Side-chain changes in an antibody Fv modelled against a DUF4262 protein

The surface covered by the binder spanned helices, short stretches of strand and several loops of a DUF4262 domain-containing protein from Brevundimonas sp. All structures and binding outcomes described here came from computational prediction, and none was measured. Residues are numbered sequentially along each chain, without an antibody numbering scheme.

Target sequence: MQQAETAYEQKILDGVVEHGWWCTSVHDPRGDAPAFAYSIGFTHTLGQPEFIIFGLPGQLMHGVLWNVFRALKAGKRPEDGQRWSGLLDDYDCEIRRVHPSNVTPEYLNSAIWFHGAPEGQAQPLAVYQIVWPSLDNQFPWDDACPQSVRDAQPPLYLAAAH

Starting Fv: VH: QVQLVQSGAELKKPGASVKLSCKASGYNFLREAISWVKQATGQGLEWIGEIVFYFGQKYYNEKFKGRATLTADKSTSTAYMELRSLRSEDSAVYFCARETEDAYGFIWGTGTTVTVSS VL: DIQMTQSPSSLSASVGDRVTITCKASDHVFDYLAWYQQKPGQAPRLLISGASNLYTGVPSRFSGSGTGKDYTLTISSLQPEDFATYYCQQNYGYPITFGGGTKVEIK

The predicted pose of the binder on its target:
């Protein structure tokens, strides 16, 4: 495991030791971008990718990431485009592989630090985005999806715009 | 910024029910989750439960499960908490609350006083 | 359930004193900790979110610190308007729980 240089980094390490992972929540103080949360330590504890989710209340996003942790611990394995039940009541989510161009400090700063090797000392950090649907089960790529649901979920599974 | 406006004081007899309202106004109904908290006179704070407006998901403190019912009306941005089979120990101020933007704290409504007496 | 143990339950202090209130969680709450001020007849007021983040409009004499299970609210120079009850709260796990409160009385 990485060595901490800050108090926050030490909190992450302690969380991974005690609970198997840490949840980082991020918000835009200007309100221009949706809030998000991501996991740190699934790679260390389970040998599995990290997960990121956007645009829901913070406690709900934290709970969804806990449900992912439990599913992975029970043997579930992610593949791009899978529909997962059990993350939200009454709705499936689709998990999508985050494009490498979006594995950046803007979205995943503490997970990148925890992984420890941006220059390739370790394997590249694998990340999945948890994508939730509209109330009518329309995902952001569906024609009928409300714009508000699309705007809440930046599509990190697509290459970053230059 | 969401503001939380709560319904007025209630006087009830033991065995009755009460339904309290909490109207959320402001930004982004999609992201709202409303918690309910009890504070009896001279006592601390006790979480009752939470409802997520968008998906309608509900979480309850086990102490209140079976007596408390959380609902929401998305069209009016109003959360409700119904407490059944009232007893004198249910006399309290009941607050609704929402998460801060960073999701680490609560912003509180104005509170509703419920008095249960025979 | 994560229990929050707050101490002291009350204290008396003079204007200008440094006041420290502690909150111990029965399990790690990892930055999901807030501090509130409550005056009689009022709703709680958020002072600190995320263990150490001063909320907008809160005077800089308030600060939060701690990690894991052990958290502290500090008032660096107590003012007359700081007479109130203070609560800690975790929202790391359900059920959400609060400390028992600390009543700060001005001498």
């Amino acid at each position: 495991m990485q060595q901490a240089e800050t108090a926050y980094e030490q909190k992450i390490l302690d969380g991974v030791v005690e609970h198997g992972w840490w949840c980082t929540s991020v918000h835009d103080p200007r309100g221009d971008a949706p809030a998000f949360a991501y996991s740190i330590g699934f790679t260390h504890t389970l040998g599995q990718p990290e997960f990121i989710i956007f645009g829901l209340p913070g406690q709900l996003m934290h709970g969804v990431l806990w449900n992912v942790f439990r599913a992975l611990k029970a043997g579930k394995r992610p593949e791009d485009g899978q529909r997962w039940s059990g993350l939200l009541d009454d709705y499936d989510c689709e998990i999508r592989r985050v494009h490498p161009s979006n594995v950046t400090p803007e979205y995943l700063n503490s997970a990148i630090w925890f992984h420890g090797a941006p220059e390739g000392q370790a394997q590249p950090l694998a990340v999945y985005q948890i994508v939730w649907p509209s109330l009518d089960n329309q995902f952001p790529w569906d024609d009928a999806c409300p714009q508000s649901v699309r705007d809440a979920q930046p599509p990190l599974y697509l290459a970053a715009a230059h | 910024q969401v503001q939380l406006v709560q319904s007025g004081a209630e006087l009830k007899k033991p065995g009755a029910s009460v339904k309290l309202s909490c109207k959320a106004s402001g930004y982004n109904f999609l992201r709202e989750a409303i918690s309910w908290v009890k504070q009896a006179t001279g006592q601390g704070l006790e979480w009752i439960g939470e409802i997520v407006f968008y998906f309608g998901q509900k979480y309850y403190n086990e102490k209140f499960k079976g007596r408390a019912t959380l609902t929401a009306d998305k069209s009016t941005s109003t959360a409700y908490m119904e407490l059944r089979s009232l007893r004198s120990e249910d006399s309290a101020v009941y607050f609704c609350a929402r998460e801060t933007e960073d999701a680490y704290g609560f912003i509180w409504g104005t509170g509703t006083t419920v008095t249960v007496s025979s | 359930d994560i229990q929050m143990t707050q101490s002291p339950s009350s204290l008396s202090a003079s204007v200008g004193d440094r006041v420290t209130i502690t909150c111990k969680a029965s399990d790690h709450v990892f930055d999901y900790l807030a501090w509130y001020q409550q005056k009689p007849g009022q709703a709680p007021r958020l002072l600190i979110s995320g263990a150490s983040n001063l909320y907008t409009g809160v005077p800089s004499r308030f600060s939060g610190s701690g990690t894991g299970k052990d958290y502290t609210l500090t008032i660096s120079s107590l003012q007359p308007e700081d007479f109130a009850t203070y609560y800690c709260q975790q929202n790391y796990g359900y059920p959400i729980t609060f400390g028992g409160g600390t009543k700060v009385e001005i001498k």

In the starting model, the heavy chain lay over target Pro57 and a largely hydrophobic patch around Leu56, Tyr91 and Trp132. The light chain covered target Lys11, His19, Trp22 and His62, and both chains met Gln59. The starting design was the initial running best.

In step 1, heavy-chain Asp102Gln was predicted to weaken binding. The CDR-H3 aspartate had rested against target His27, whereas the glutamine variant could not be placed reliably on the target. A short, acidic side chain may have suited the histidine better than a longer, neutral one.

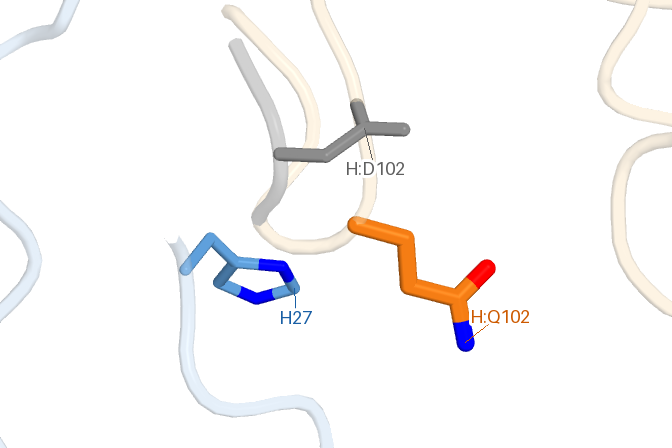
Heavy-chain Asp102Gln beside target His27, with the old side chain in gray, the new one in orange and target residues in blue. Dashes in these pictures mark polar contacts in a single prediction; the discussion ignores those that don't recur across predictions.

Step 2, heavy-chain Ala103His, decreased predicted affinity. The alanine had sat against target Gly58 at the start of a helix, and with histidine the binding geometry became uncertain. Glycine lets a partner approach the backbone closely, which probably left little room for a ring.

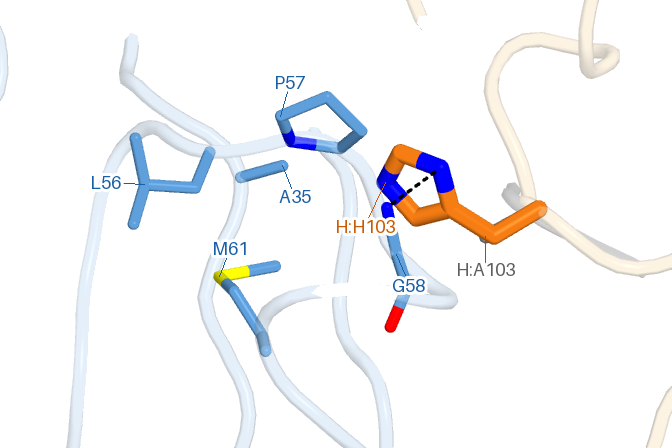
Heavy-chain Ala103His with target Leu56, Pro57, Gly58 and Met61.

Step 3 combined heavy-chain Tyr54Pro, Phe55Pro and Tyr104Ile, and the modelled interface deteriorated. In CDR-H2, Tyr54 had contacted target Trp132 and Leu135, and Phe55 had lain against Leu56, Leu88, Tyr91 and Trp132. Tyr104 had only grazed target Ser25. No dependable arrangement emerged for the variant. Lost aromatic surface and a loop constrained by prolines were plausible causes, but the changes could not be separated.

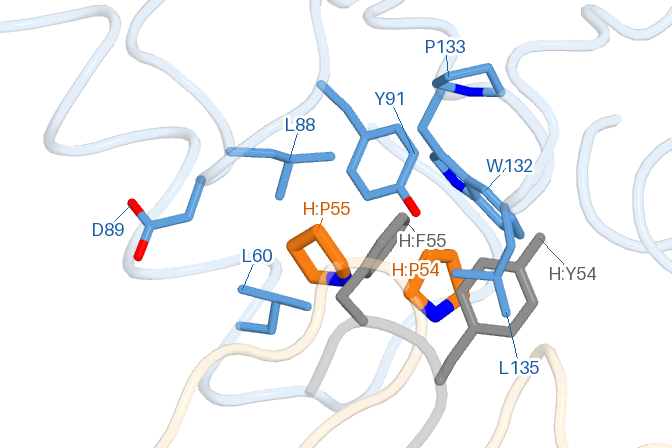
Heavy-chain Tyr54Pro and Phe55Pro with target Leu88, Tyr91, Trp132 and Leu135.

In step 4, light-chain Tyr94Phe left predicted affinity essentially unchanged, and it was not kept. Either CDR-L3 ring lay against target Gln59, suggesting that the hydroxyl contributed little. Elsewhere, light-chain Asp31 lost contact with target Trp22.

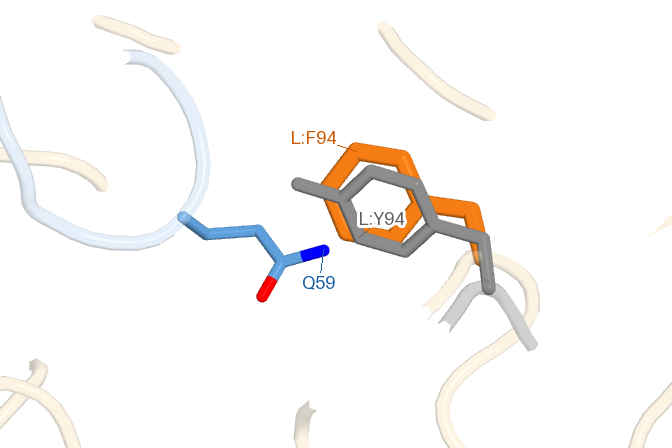
Light-chain Tyr94Phe beside target Gln59.

Heavy-chain Glu32Leu, in step 5, was predicted to strengthen binding and became the running best. Both side chains at this CDR-H1 position made only marginal contact with target Pro57. Heavy-chain Glu99 gained contact with that proline, while light-chain Gly66 lost its backbone hydrogen bond to target Lys11. The benefit may have been indirect, since the contacts of the leucine itself did not explain it.

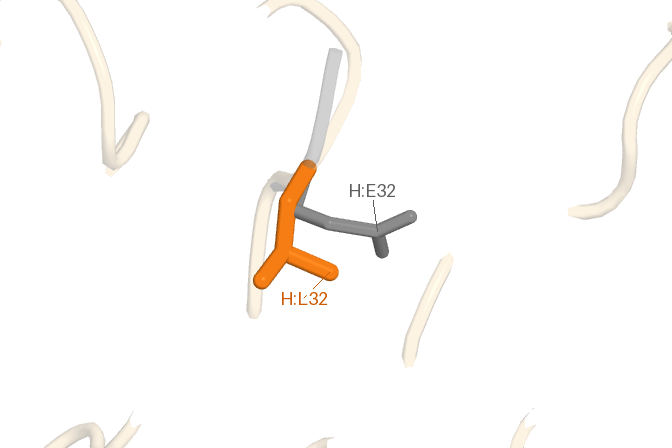
Heavy-chain Glu32Leu, with no target residue near enough to be drawn.

With heavy-chain Tyr104Trp in step 6, predicted affinity fell sharply. The tyrosine had scarcely reached target Ser25, yet the tryptophan variant had no well-defined placement. So slight a contact did not account for the loss, and the larger ring may have disturbed CDR-H3 or its fit against the light chain.

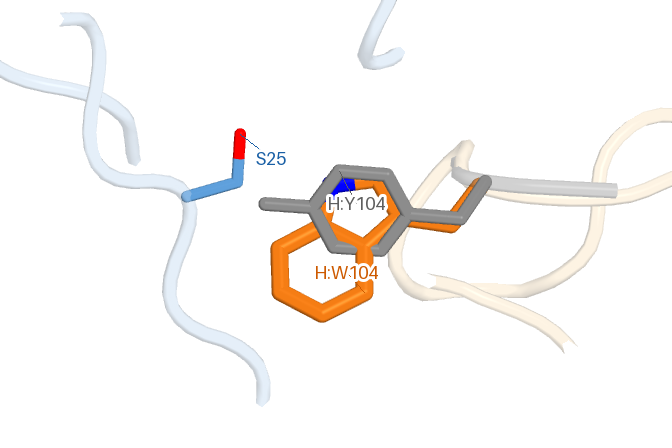
Heavy-chain Tyr104Trp near target Ser25.

Step 7 introduced light-chain Asp31Tyr, and the modelled interface deteriorated. The CDR-L1 aspartate had formed a salt bridge with target Lys11 and touched Trp22. The variant's position on the target was unresolved, but a neutral tyrosine could not have preserved the charge pair, which likely contributed.

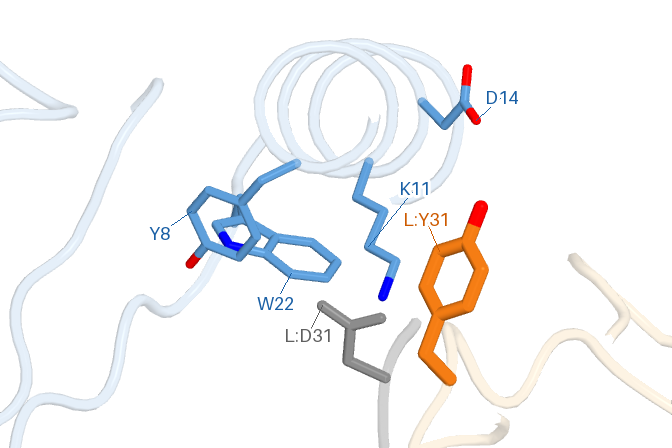
Light-chain Asp31Tyr with target Tyr8, Lys11, Asp14 and Trp22.

In step 8, light-chain Tyr92Leu made no appreciable difference to predicted binding and was set aside. The tyrosine had contacted target His62 and Trp66. Leucine kept His62, gave up Trp66 and made a backbone hydrogen bond to Gln59, while heavy-chain Arg31 gained a hydrogen bond to the backbone of target Leu56. These gains and losses may have balanced.

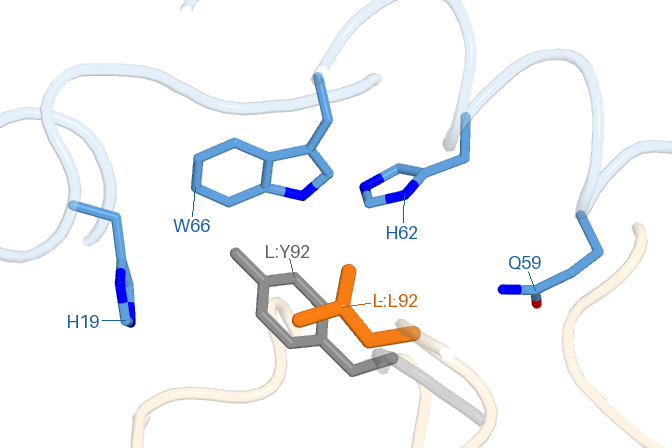
Light-chain Tyr92Leu with target His19, Gln59, His62 and Trp66.

Step 9, heavy-chain Phe55Glu, was predicted to weaken binding greatly. The ring had been surrounded by target Leu56, Leu88, Tyr91, Trp132 and Leu135, and no trustworthy complex was obtained with glutamate. Burying a carboxylate among nonpolar side chains is costly, and the nearby target Asp89 may have added repulsion.

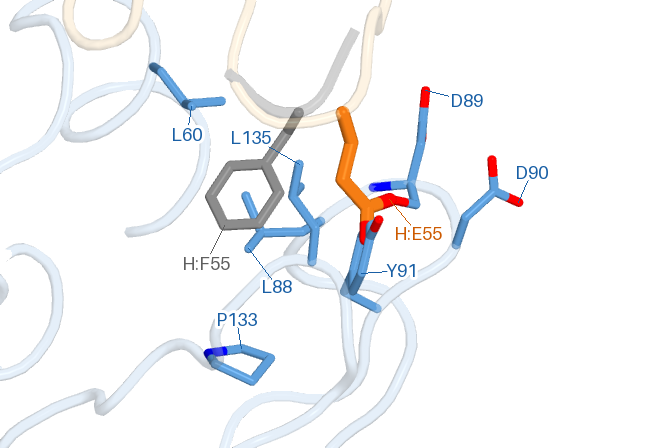
Heavy-chain Phe55Glu, laid onto the earlier design's pose, with target Leu88, Asp89, Tyr91 and Leu135.

Step 10 brought together heavy-chain Leu30His and Phe55Gly with light-chain Tyr92His, and predicted affinity decreased steeply. Leu30 had contacted target Trp132 and Ser148, Phe55 the hydrophobic patch, and Tyr92 target His62 and Trp66. The variant could not be positioned with any certainty. Removal of the Phe55 ring was a likely contributor given step 9, although the other changes may have shared responsibility.

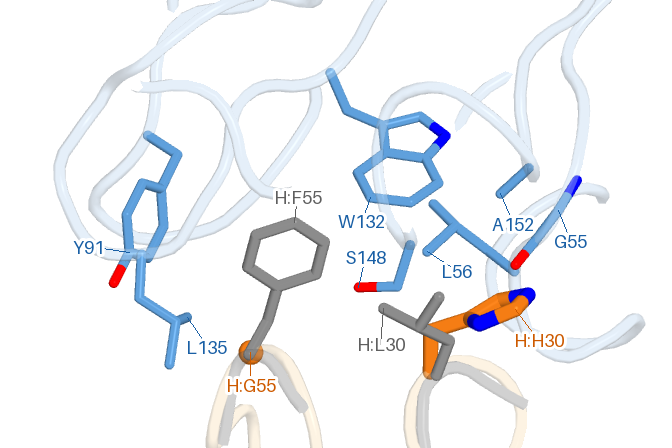
Heavy-chain Leu30His and Phe55Gly, laid onto the earlier design's pose, with target Leu56, Tyr91, Trp132 and Ser148.

In step 11, heavy-chain Leu30Gln and Tyr54His with light-chain Asp27Asn caused the modelled interface to deteriorate markedly. Leu30 and Tyr54 had both touched target Trp132, with Ser148 and Leu135 as their respective other partners, and Asp27 had sat near the like charge of target Glu18. The variant's binding mode was uncertain. Any relief of repulsion may have been outweighed by more polar residues beside the tryptophan, but no change was isolated.

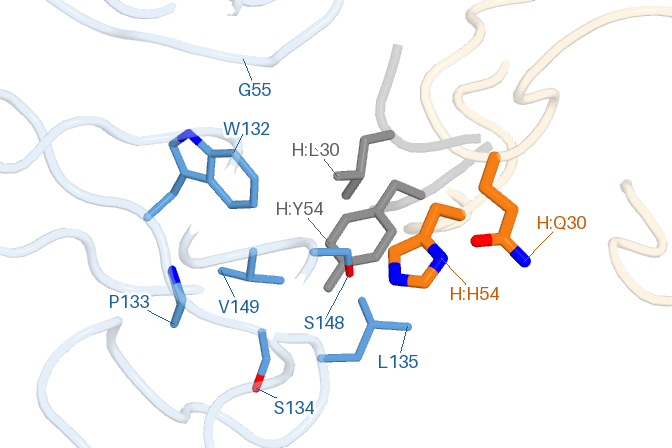
Heavy-chain Leu30Gln and Tyr54His, laid onto the earlier design's pose, with target Trp132, Leu135 and Ser148.

Light-chain Phe30Ser, in step 12, increased predicted affinity substantially and was carried forward. The CDR-L1 phenylalanine had contacted target Gly15, His19 and Trp22, of which serine retained only Trp22. However, light-chain Gly66 recovered its backbone hydrogen bond to target Lys11, and light-chain Asn91 gained a further hydrogen bond and packing with target Gln59. The ring may have propped the light chain away from the target, with the smaller residue letting it settle.

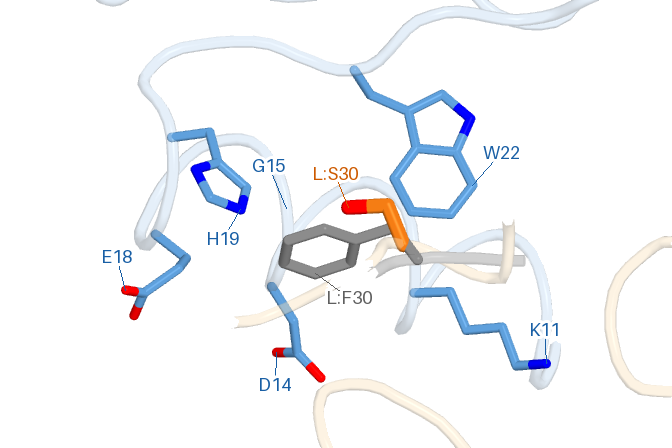
Light-chain Phe30Ser with target Lys11, Gly15, His19 and Trp22.

In step 13, heavy-chain Leu32Phe was predicted to weaken binding considerably. Like leucine, phenylalanine only skimmed target Pro57. Heavy-chain Tyr54 gained contact with target Trp132 but lost a hydrogen bond to the Leu135 backbone. Heavy-chain Leu30 lost Trp132, and the bond between light-chain Gly66 and target Lys11 disappeared again. The ring perhaps displaced neighbouring loops, so that this position suited moderate nonpolar bulk better than either a charge or an aromatic group.

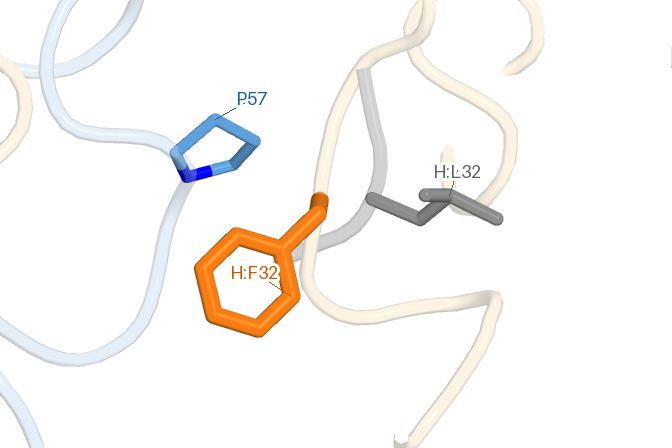
Heavy-chain Leu32Phe near target Pro57.

Predicted affinity decreased in step 14 with heavy-chain Glu99Asp. The CDR-H3 glutamate had lain against target Pro57 and hydrogen-bonded to the backbone of Gly58 and Gln59, where a helix begins and exposes its amide groups. Aspartate, with the same charge but one methylene fewer, hardly reached Gln59. Light-chain Asn91 also lost its recently gained Gln59 contacts. New contacts of heavy-chain Glu101 and Asp102 with target His27, and of heavy-chain Tyr54 with Trp132, apparently did not compensate.

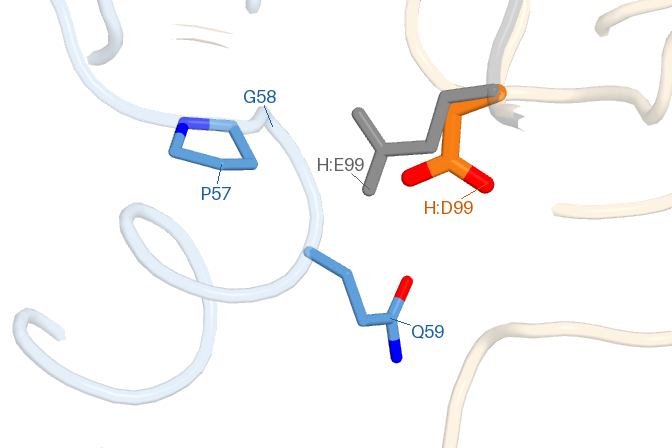
Heavy-chain Glu99Asp with target Pro57, Gly58 and Gln59.

Step 15 combined heavy-chain Phe29Leu, Ala33Leu and Phe53Leu, which improved the modelled interface and were retained. Positions 29 and 53 had no persistent target contact before or after, while Leu33 kept the alanine's contact with target Pro57 and extended to Gln59. Heavy-chain Arg31 and Glu101 gained contact with target Leu56 and His27, respectively, and light-chain Tyr92 lost a backbone hydrogen bond to His62. Fuller packing at position 33 was a plausible explanation, though the other changes may have helped by adjusting the loops.

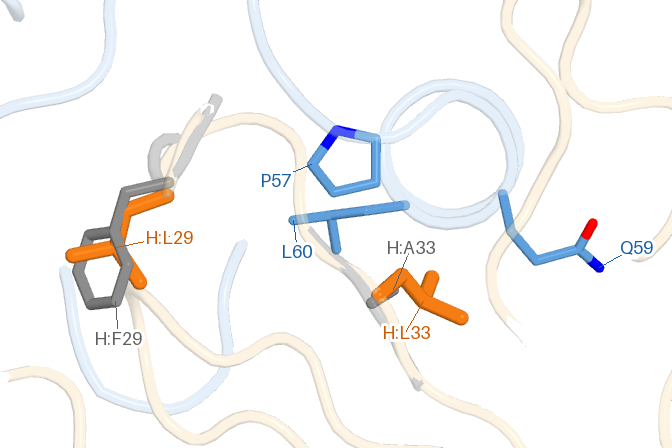
Heavy-chain Phe29Leu and Ala33Leu with target Pro57, Gln59 and Leu60.

This design was the best overall, with a confidently modelled interface and much higher predicted affinity than the start. It carried heavy-chain Phe29Leu, Glu32Leu, Ala33Leu and Phe53Leu, together with light-chain Phe30Ser.

Final Fv: VH: QVQLVQSGAELKKPGASVKLSCKASGYNLLRLLISWVKQATGQGLEWIGEIVLYFGQKYYNEKFKGRATLTADKSTSTAYMELRSLRSEDSAVYFCARETEDAYGFIWGTGTTVTVSS VL: DIQMTQSPSSLSASVGDRVTITCKASDHVSDYLAWYQQKPGQAPRLLISGASNLYTGVPSRFSGSGTGKDYTLTISSLQPEDFATYYCQQNYGYPITFGGGTKVEIK

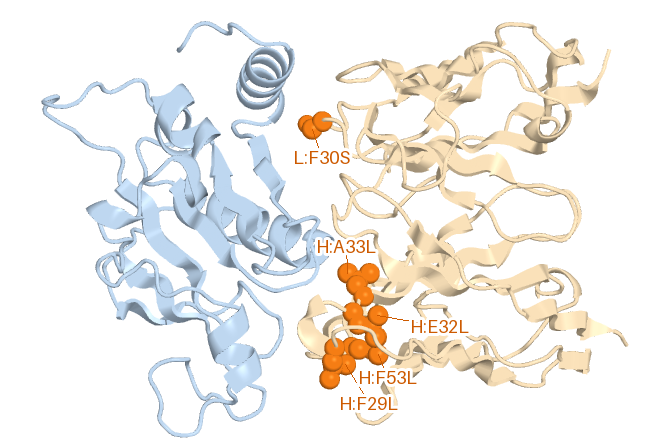
The final complex, with the target in pale blue, the binder in pale orange and side chains that differ from the start as orange spheres.

Taken together, the predictions favored phenylalanine at heavy-chain 55 in the target's hydrophobic patch, glutamate at heavy-chain 99 to reach the Gly58 and Gln59 backbone, and aspartate at light-chain 31 opposite target Lys11. They preferred small residues at light-chain 30 and heavy-chain 103, leucine at heavy-chain 32, and the original heavy-chain Asp102 and Tyr104. Heavy-chain Leu30, Leu33 and Tyr54 were supported only by combined changes, while light-chain 92 tolerated leucine and 94 tolerated phenylalanine. The changes to avoid, by these predictions, were a charge in the hydrophobic patch, a shorter acid at heavy-chain 99, loss of the Lys11 salt bridge, and added ring bulk at light-chain 30 or heavy-chain 32, 103 and 104.